# Replacements in a minibinder against RuvC

The target is crossover junction endodeoxyribonuclease RuvC from Candidatus Coproplasma.

Target sequence: MIILGIDPGLATMGYGVLEKKTNGDAVAVDYGVVLTPKDESLPVRLAMLEEGLNKVLNKFKPAEVAVEELFFSKNITTGIPVAHARGVILLTCIKFCGRLYEYTPMQIKQALTGYGRADKVQMMHVVTSLLHFSKIPRPDDAADALAVALCHAHTSRFGKLFGIG

Starting binder: MLEEVFKKMLEIQGSDNEDDLAEVRLYAKHLKVAVVLLQAARDEEHLNDIEAHFIGRMRRYMPEEIARLLVETVEEVVEEVREERRRRRQ

Backbone model:
């Protein structure tokens, strides 16, 4: 089963594509980013984002899509562009695939590590280790999207031992 | 190290059926994550917090013999991290 994970963003949207095996393991298929130039207007950037996301959806044809939920603890005004991008992402995904899921940053952290005090660097190393990469995937937005996809892959088997799968 | 610990867990389990093998893989995954977090800990306080957290979970949720093996492994990794940090300050 193909799972698409998304790290929302206007300038940079991260995506990670996993295949969930029947034994519960997840294998990386691809990852990357969709970029929109900051010198374009918001409506044009949103159209570029939709177009880029549609290319990803048509290439990998995921059965399920997982998107990171927004969390605005400090910077509500800097979060508005991300909220616009997220709206386009959700709309584009639901029109393609009726199986759409959301996860908070804490849900992602708990699912991958079982340790709520893991920091960003530790999360990146965990993603690298769990997907058997030789080095941390770049850019950070793609690695974050892989974490979202891993969280979703593990959550269907979640709850019995350590919250990782 | 992790490959050796995995083999030892298989010996302790003594069974090759799919359910038992899946269980050992789950324990191995948890150890792997713990090691990654320990090696990337920011400072001594963070290192100690991770150690206590995972040792507690291993003892609570794993069979006693497997828990003992994994706890010993975690303690060894913690000491290796401390030694590495001492060398880097020189």

All structures and binding changes here are computed, and none is confirmed by measurement.

## p.Arg42Lys and p.His46Glu

Binder Arg42 forms a salt bridge with target Asp119, while binder His46 packs against target Tyr115 and hydrogen-bonds to the Arg117 backbone. Given these replacements, the model expects greatly diminished binding. Lys42 keeps the bridge, but Glu46 trades histidine's contacts for a hydrogen bond to target Gln122, probably a poor exchange. The starting design stays.

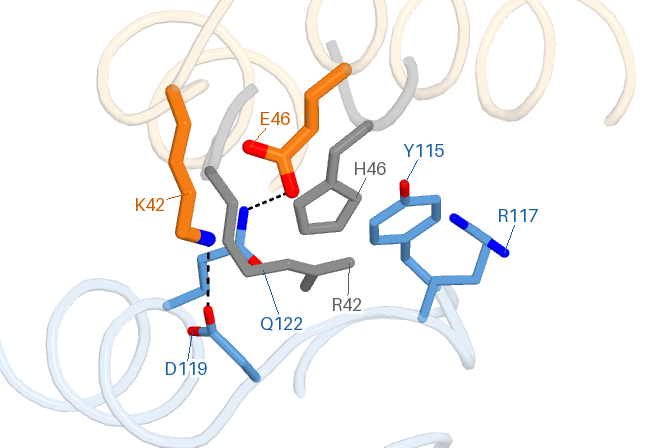
Binder p.His46Glu and p.Arg42Lys, old side chains gray and new ones orange, with target Tyr115, Arg117, Asp119 and Gln122 in blue. The close-ups each come from a single predicted structure, whose polar contacts are dashed; the text counts only contacts that most of the models share.

## p.His30Met, p.Leu37Met and p.Arg57Tyr

Binder His30 and Arg57 touch target Phe162, and binder Leu37 nestles among target Thr113, Tyr115, Gln122 and Val126. Predicted binding worsens sharply. Met37 and Tyr57 add contacts, yet binder Phe54 leaves target Tyr115 and binder His46 loses its hydrogen bond, suggesting an unfavorable shift in fit.

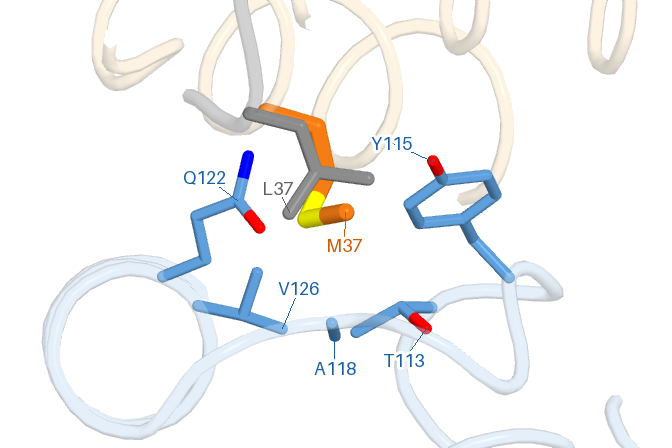
Binder p.Leu37Met among target Thr113, Tyr115, Ala118, Gln122 and Val126.

## p.Leu37Val and p.Arg57Asp

Binder Leu37 reaches target Tyr115 and Val126, and binder Arg57 hydrogen-bonds to the target's Leu161 backbone. Against the best design so far, this mutant lowers predicted affinity. Val37 misses both Tyr115 and Val126, and Asp57 only grazes target Gly114. Both side chains may be too short.

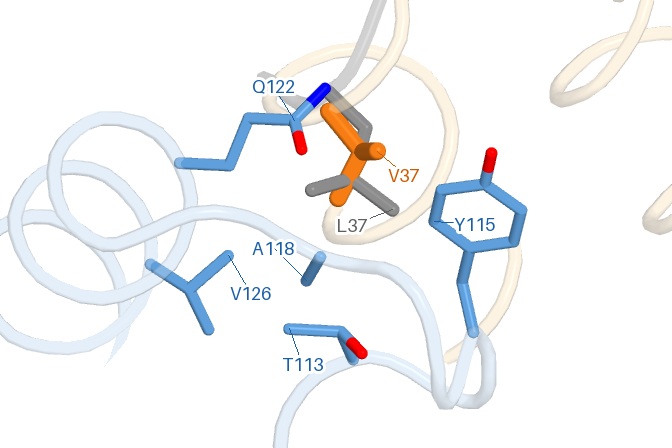
Binder p.Leu37Val with target Thr113, Tyr115, Gln122 and Val126.

## p.Leu26Glu and p.His30Phe

In the binder's second helix, Leu26 rests on target Leu161 and His30 on target Phe162. The replacements make the binder bind better in the model, and both are carried forward. Glu26 lies against target Phe158, while Phe30 covers Leu161 and Phe162. A nonpolar ring plausibly suits this hydrophobic patch, though neither replacement is tested alone.

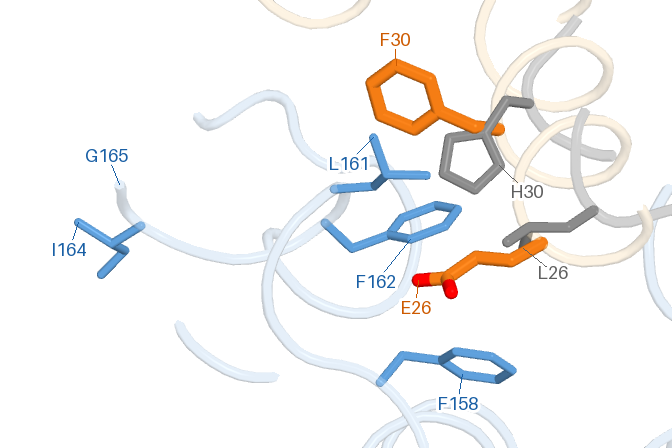
Binder p.Leu26Glu and p.His30Phe with target Phe158, Leu161 and Phe162.

## p.Leu37Val and p.Asp49Gln

Binder Leu37 and Asp49 both touch target Tyr115, and Asp49 also pairs with target Arg117. This combination greatly weakens predicted binding, and the model cannot place the mutant reliably. Neutral glutamine cannot form a salt bridge, which may compound valine's shorter reach.

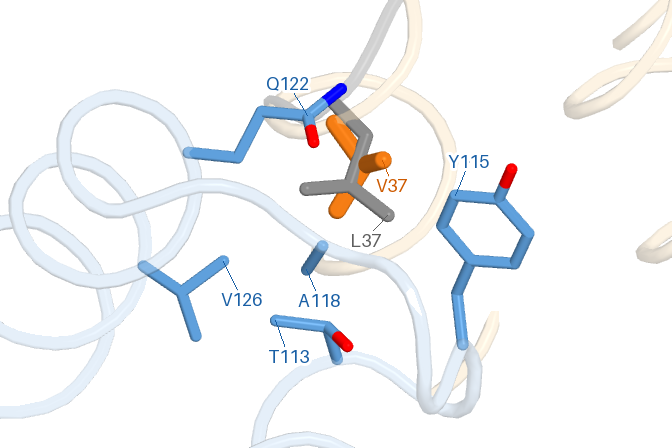
Binder p.Leu37Val with target Thr113, Tyr115, Gln122 and Val126.

## p.Arg25His and p.Ala40Pro

Binder Arg25 has no lasting target contact, and binder Ala40 brushes target Gln122 and His125. On evaluation, these replacements hurt predicted binding badly. Their own contacts hardly change, but binder His46 and Arg57 lose hydrogen bonds to the target backbone. Proline, lacking an amide hydrogen, may distort the second helix.

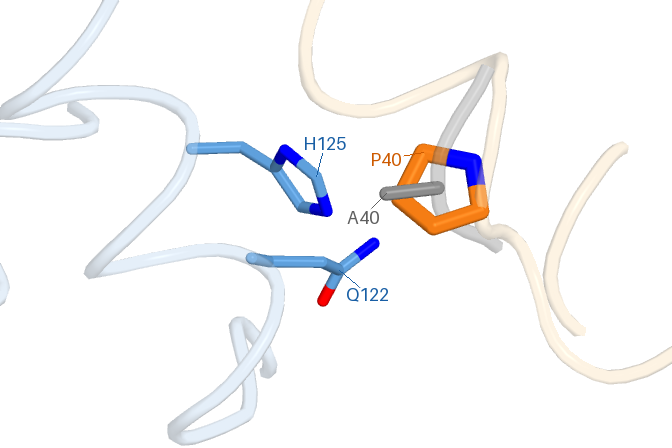
Binder p.Ala40Pro beside target Gln122 and His125.

## p.Lys29Arg, p.Arg42Gln and p.Phe54Trp

Binder Lys29 touches target Leu130, His154 and Phe162; binder Arg42 pairs with target Asp119; and binder Phe54 meets target Tyr115. The model expects much poorer binding and finds no dependable pose. Lost charge at 42 or crowding by Trp54 could be responsible.

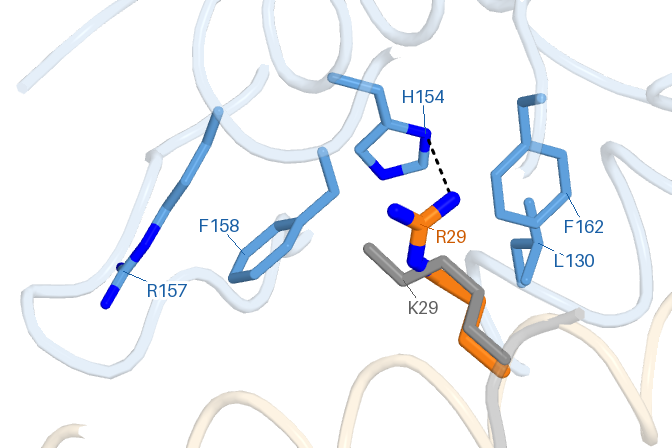
Binder p.Lys29Arg with target Leu130, His154, Arg157 and Phe162.

## p.Leu37Asn and p.Arg42Asn

Binder Leu37 packs between target Thr113 and Val126, and binder Arg42 bridges to target Asp119. Here predicted binding worsens greatly, leaving the pose uncertain. Short, polar asparagine probably supplies neither leucine's hydrophobic packing nor arginine's charge attraction.

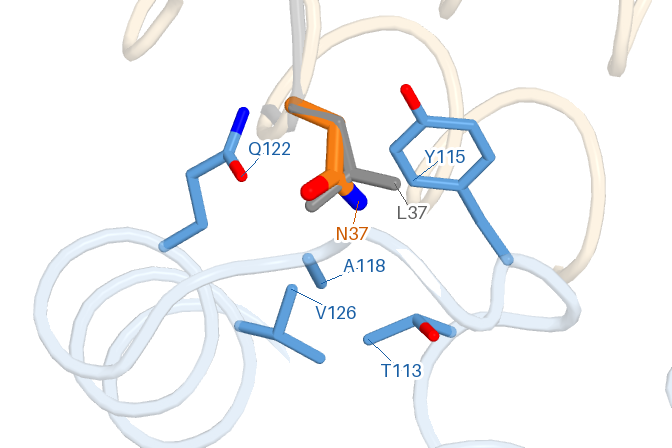
Binder p.Leu37Asn, laid onto the earlier design's pose, with target Thr113, Tyr115 and Val126.

## p.Glu23Asp and p.Tyr61Ala

Binder Glu23 makes no persistent target contact, while binder Tyr61 hydrogen-bonds to the target's terminal Gly165 backbone. The mutant keeps predicted affinity near that of the best design so far, which is retained. Asp23 remains unengaged and Ala61 merely skims target Leu161, so the peripheral hydrogen bond appears dispensable.

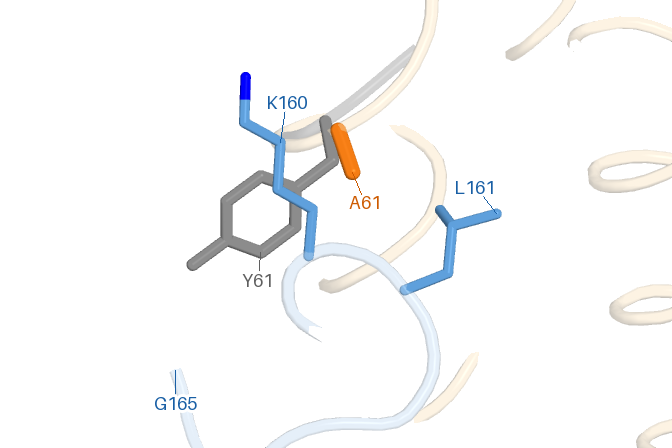
Binder p.Tyr61Ala with target Lys160, Leu161 and Gly165.

## p.Arg42Tyr and p.Phe54Gln

Binder Arg42 pairs with target Asp119, and Phe54, in the binder's third helix, leans on target Tyr115. These replacements make modelled binding far worse, with no trustworthy pose. Removing a charge pair and aromatic packing together is the likely cause.

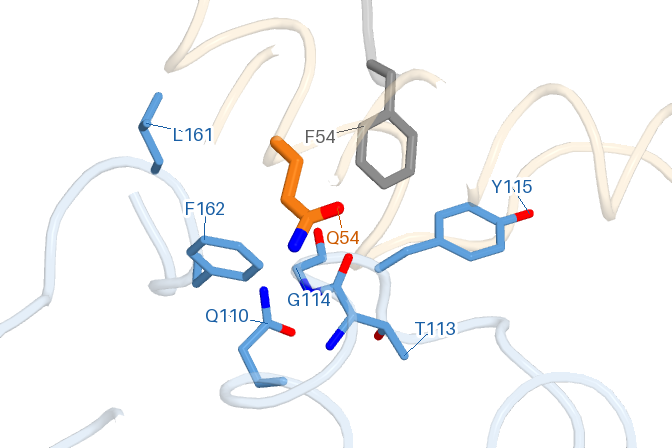
Binder p.Phe54Gln, laid onto the earlier design's pose, with target Thr113, Tyr115 and Phe162.

## p.Arg42Glu, p.Arg60His and p.Met62Arg

Binder Arg42, Arg60 and Met62 contact target Asp119, the Gly165 backbone and Leu161, respectively. The combination severely weakens predicted binding, and no convincing complex emerges. Glu42 may repel Asp119, while Arg62 would bring charge to a nonpolar contact.

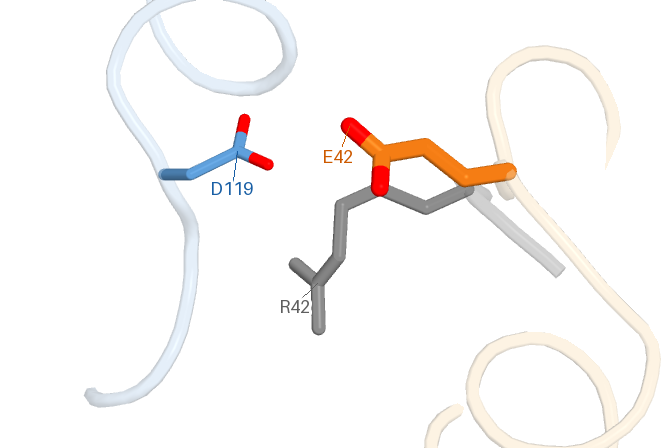
Binder p.Arg42Glu with target Asp119.

## p.Glu23Ala and p.Lys29Arg

Binder Glu23 lacks a regular partner, while binder Lys29 lies on target Leu130, His154 and Phe162, near the like-charged Arg157. Together the replacements help predicted binding, and both join the best design so far. Arg29 keeps the packing and hydrogen-bonds to His154, a plausible benefit of its guanidinium group. Ala23 stays unengaged but may contribute indirectly. The earlier loss with Arg29 therefore probably came from the accompanying replacements.

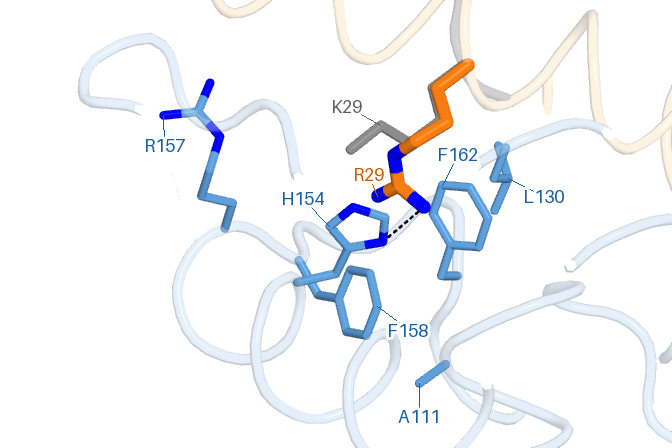
Binder p.Lys29Arg with target Leu130, His154, Arg157 and Phe162.

## p.Lys32Glu, p.Ala40Tyr and p.Arg42Lys

Binder Lys32 hydrogen-bonds to the target's Ser129 backbone, binder Ala40 grazes target Gln122 and His125, and binder Arg42 pairs with target Asp119. The model expects improved binding, and all three replacements are carried forward. Glu32 hydrogen-bonds to the Ser129 side chain, Tyr40 packs against His125, and Lys42 hardly reaches Asp119. The new contacts may outweigh the lost salt bridge, though their shares are unknown.

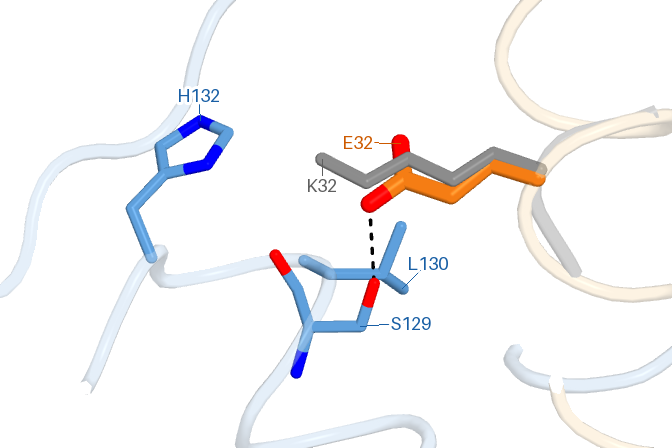
Binder p.Lys32Glu with target Ser129, Leu130 and His132.

## p.Arg25Tyr, p.Phe30Ala and p.Val36Ile

Binder Arg25 now touches target Asn23, binder Phe30 meets target Phe162, and binder Val36 sits on target His125 and Val126. Predicted binding worsens markedly. Ile36 keeps valine's partners, but Tyr25 and Ala30 disengage, and binder Arg29, Glu32 and Val33 lose some packing. Removing the Phe30 ring may loosen this stretch of helix.

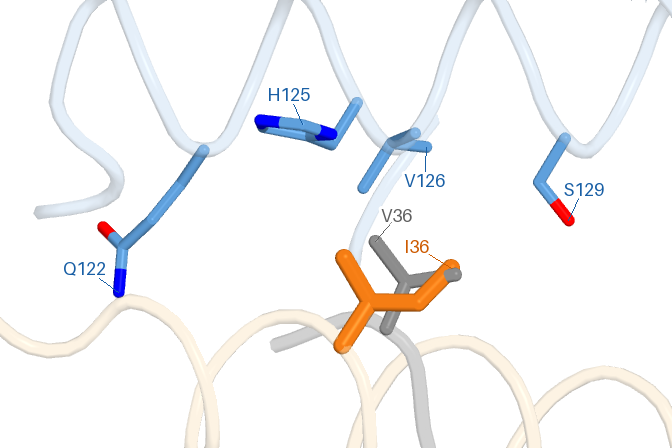
Binder p.Val36Ile with target Gln122, His125, Val126 and Ser129.

## p.Glu26Gln and p.Ile50Leu

Binder Glu26 now rests on target Leu161, and binder Ile50 on target Tyr115. Relative to the best design so far, this mutant lowers predicted affinity. Gln26 makes only glancing contacts, Leu50 still meets Tyr115, and binder His46 loses its hydrogen bond to target Arg117. These shifts do not reveal which replacement matters.

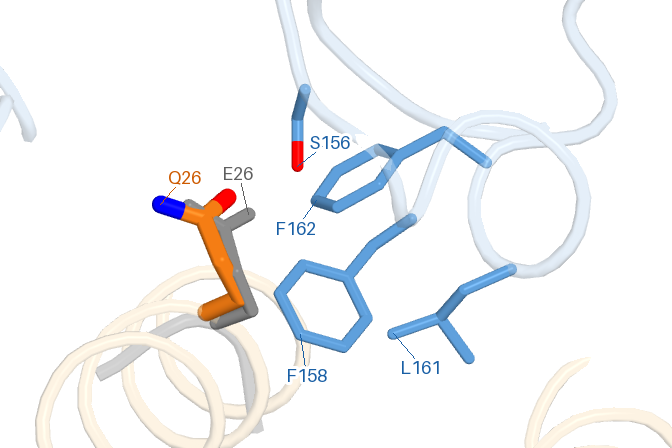
Binder p.Glu26Gln with target Phe158, Leu161 and Phe162.

## p.Glu32Thr and p.Leu37Val

Binder Glu32 hydrogen-bonds to target Ser129, and binder Leu37 packs against target Thr113, Tyr115 and Gln122. The replacements make predicted binding worse. Thr32 loses the hydrogen bond, and Val37 packs only on Thr113. Shorter reach probably costs more than a new salt bridge between binder Asp19 and target Arg157 repays.

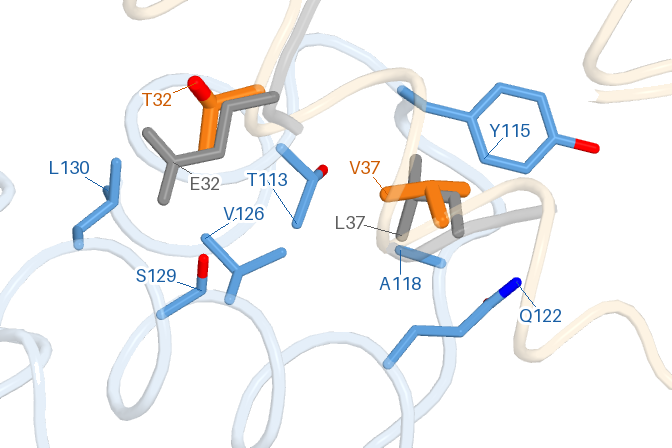
Binder p.Leu37Val and p.Glu32Thr with target Thr113, Tyr115, Gln122 and Ser129.

## p.Leu37His and p.His46Ala

Binder Leu37 and His46 reach target Tyr115 from different helices. This pair greatly weakens predicted binding and leaves the pose unresolved. Polar histidine may fit leucine's site poorly, while alanine lacks the ring that met Tyr115.

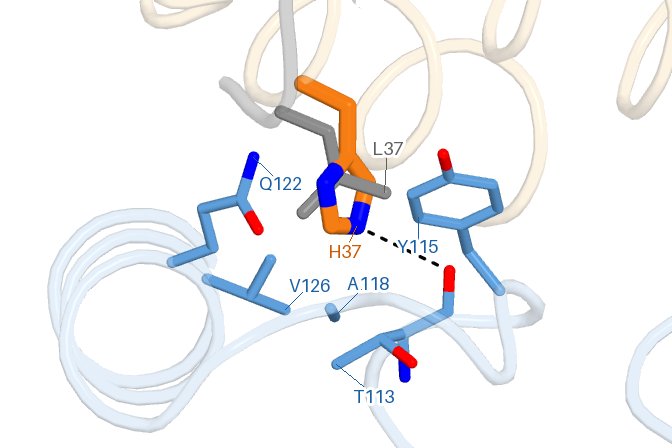
Binder p.Leu37His with target Thr113, Tyr115, Gln122 and Val126.

## p.Phe30Asn, p.Glu32Ala and p.Leu37Gly

Binder Phe30, Glu32 and Leu37 engage target Phe162, Ser129 and Tyr115, respectively. On evaluation, the replacements hurt predicted binding heavily, with no reliable placement. They probably strip contacts along the second helix, which glycine may also destabilize.

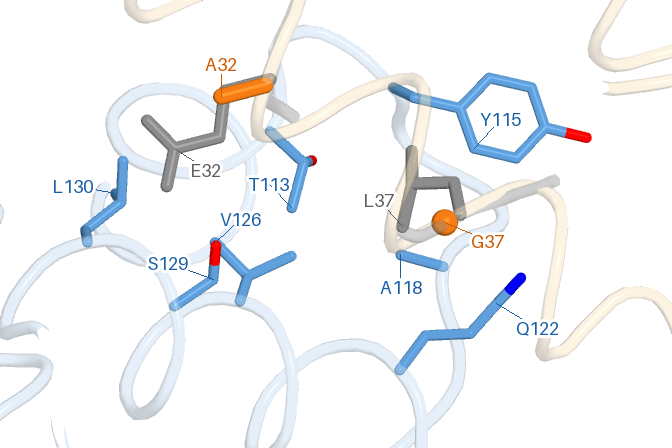
Binder p.Leu37Gly and p.Glu32Ala, laid onto the earlier design's pose, with target Thr113, Tyr115 and Ser129.

## The resulting design

The best design overall carries p.Glu23Ala, p.Leu26Glu, p.Lys29Arg, p.His30Phe, p.Lys32Glu, p.Ala40Tyr and p.Arg42Lys. It is predicted to bind far better than the starting design, with a confidently modelled interface.

Final binder: MLEEVFKKMLEIQGSDNEDDLAAVREYARFLEVAVVLLQYAKDEEHLNDIEAHFIGRMRRYMPEEIARLLVETVEEVVEEVREERRRRRQ

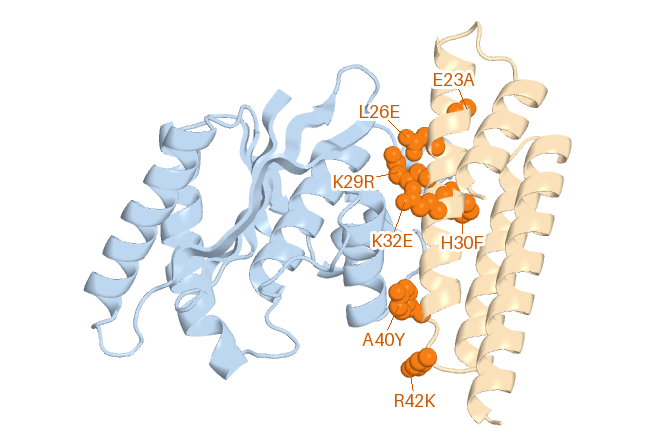
The final complex, target pale blue and binder pale orange, with side chains that differ from the start as orange spheres.

## What this target wants from a binder

The predictions favor surrounding target Tyr115 with the binder's hydrophobic Leu37, Ile50 and Phe54, together with His46, Asp49 and His53. These last three add polar contacts to target Gly114, Tyr115 and Arg117, including the Asp49 salt bridge.

Along the binder's second helix, they favor compact nonpolar residues at 33 and 36 against target Val126, and aromatic rings at 30 and 40 against target Phe162 and His125. Long polar side chains suit the edges: Glu26 on target Leu161, Arg29 by target His154 and Glu32 at target Ser129. Binder position 42 accepts arginine or lysine, although its salt bridge appears optional.

The predictions disfavor replacing Leu37, shrinking Phe30, putting proline at 40, removing the positive charge at 42 and disturbing the residues around target Tyr115. Since every mutant combines replacements, each single-position preference remains an inference.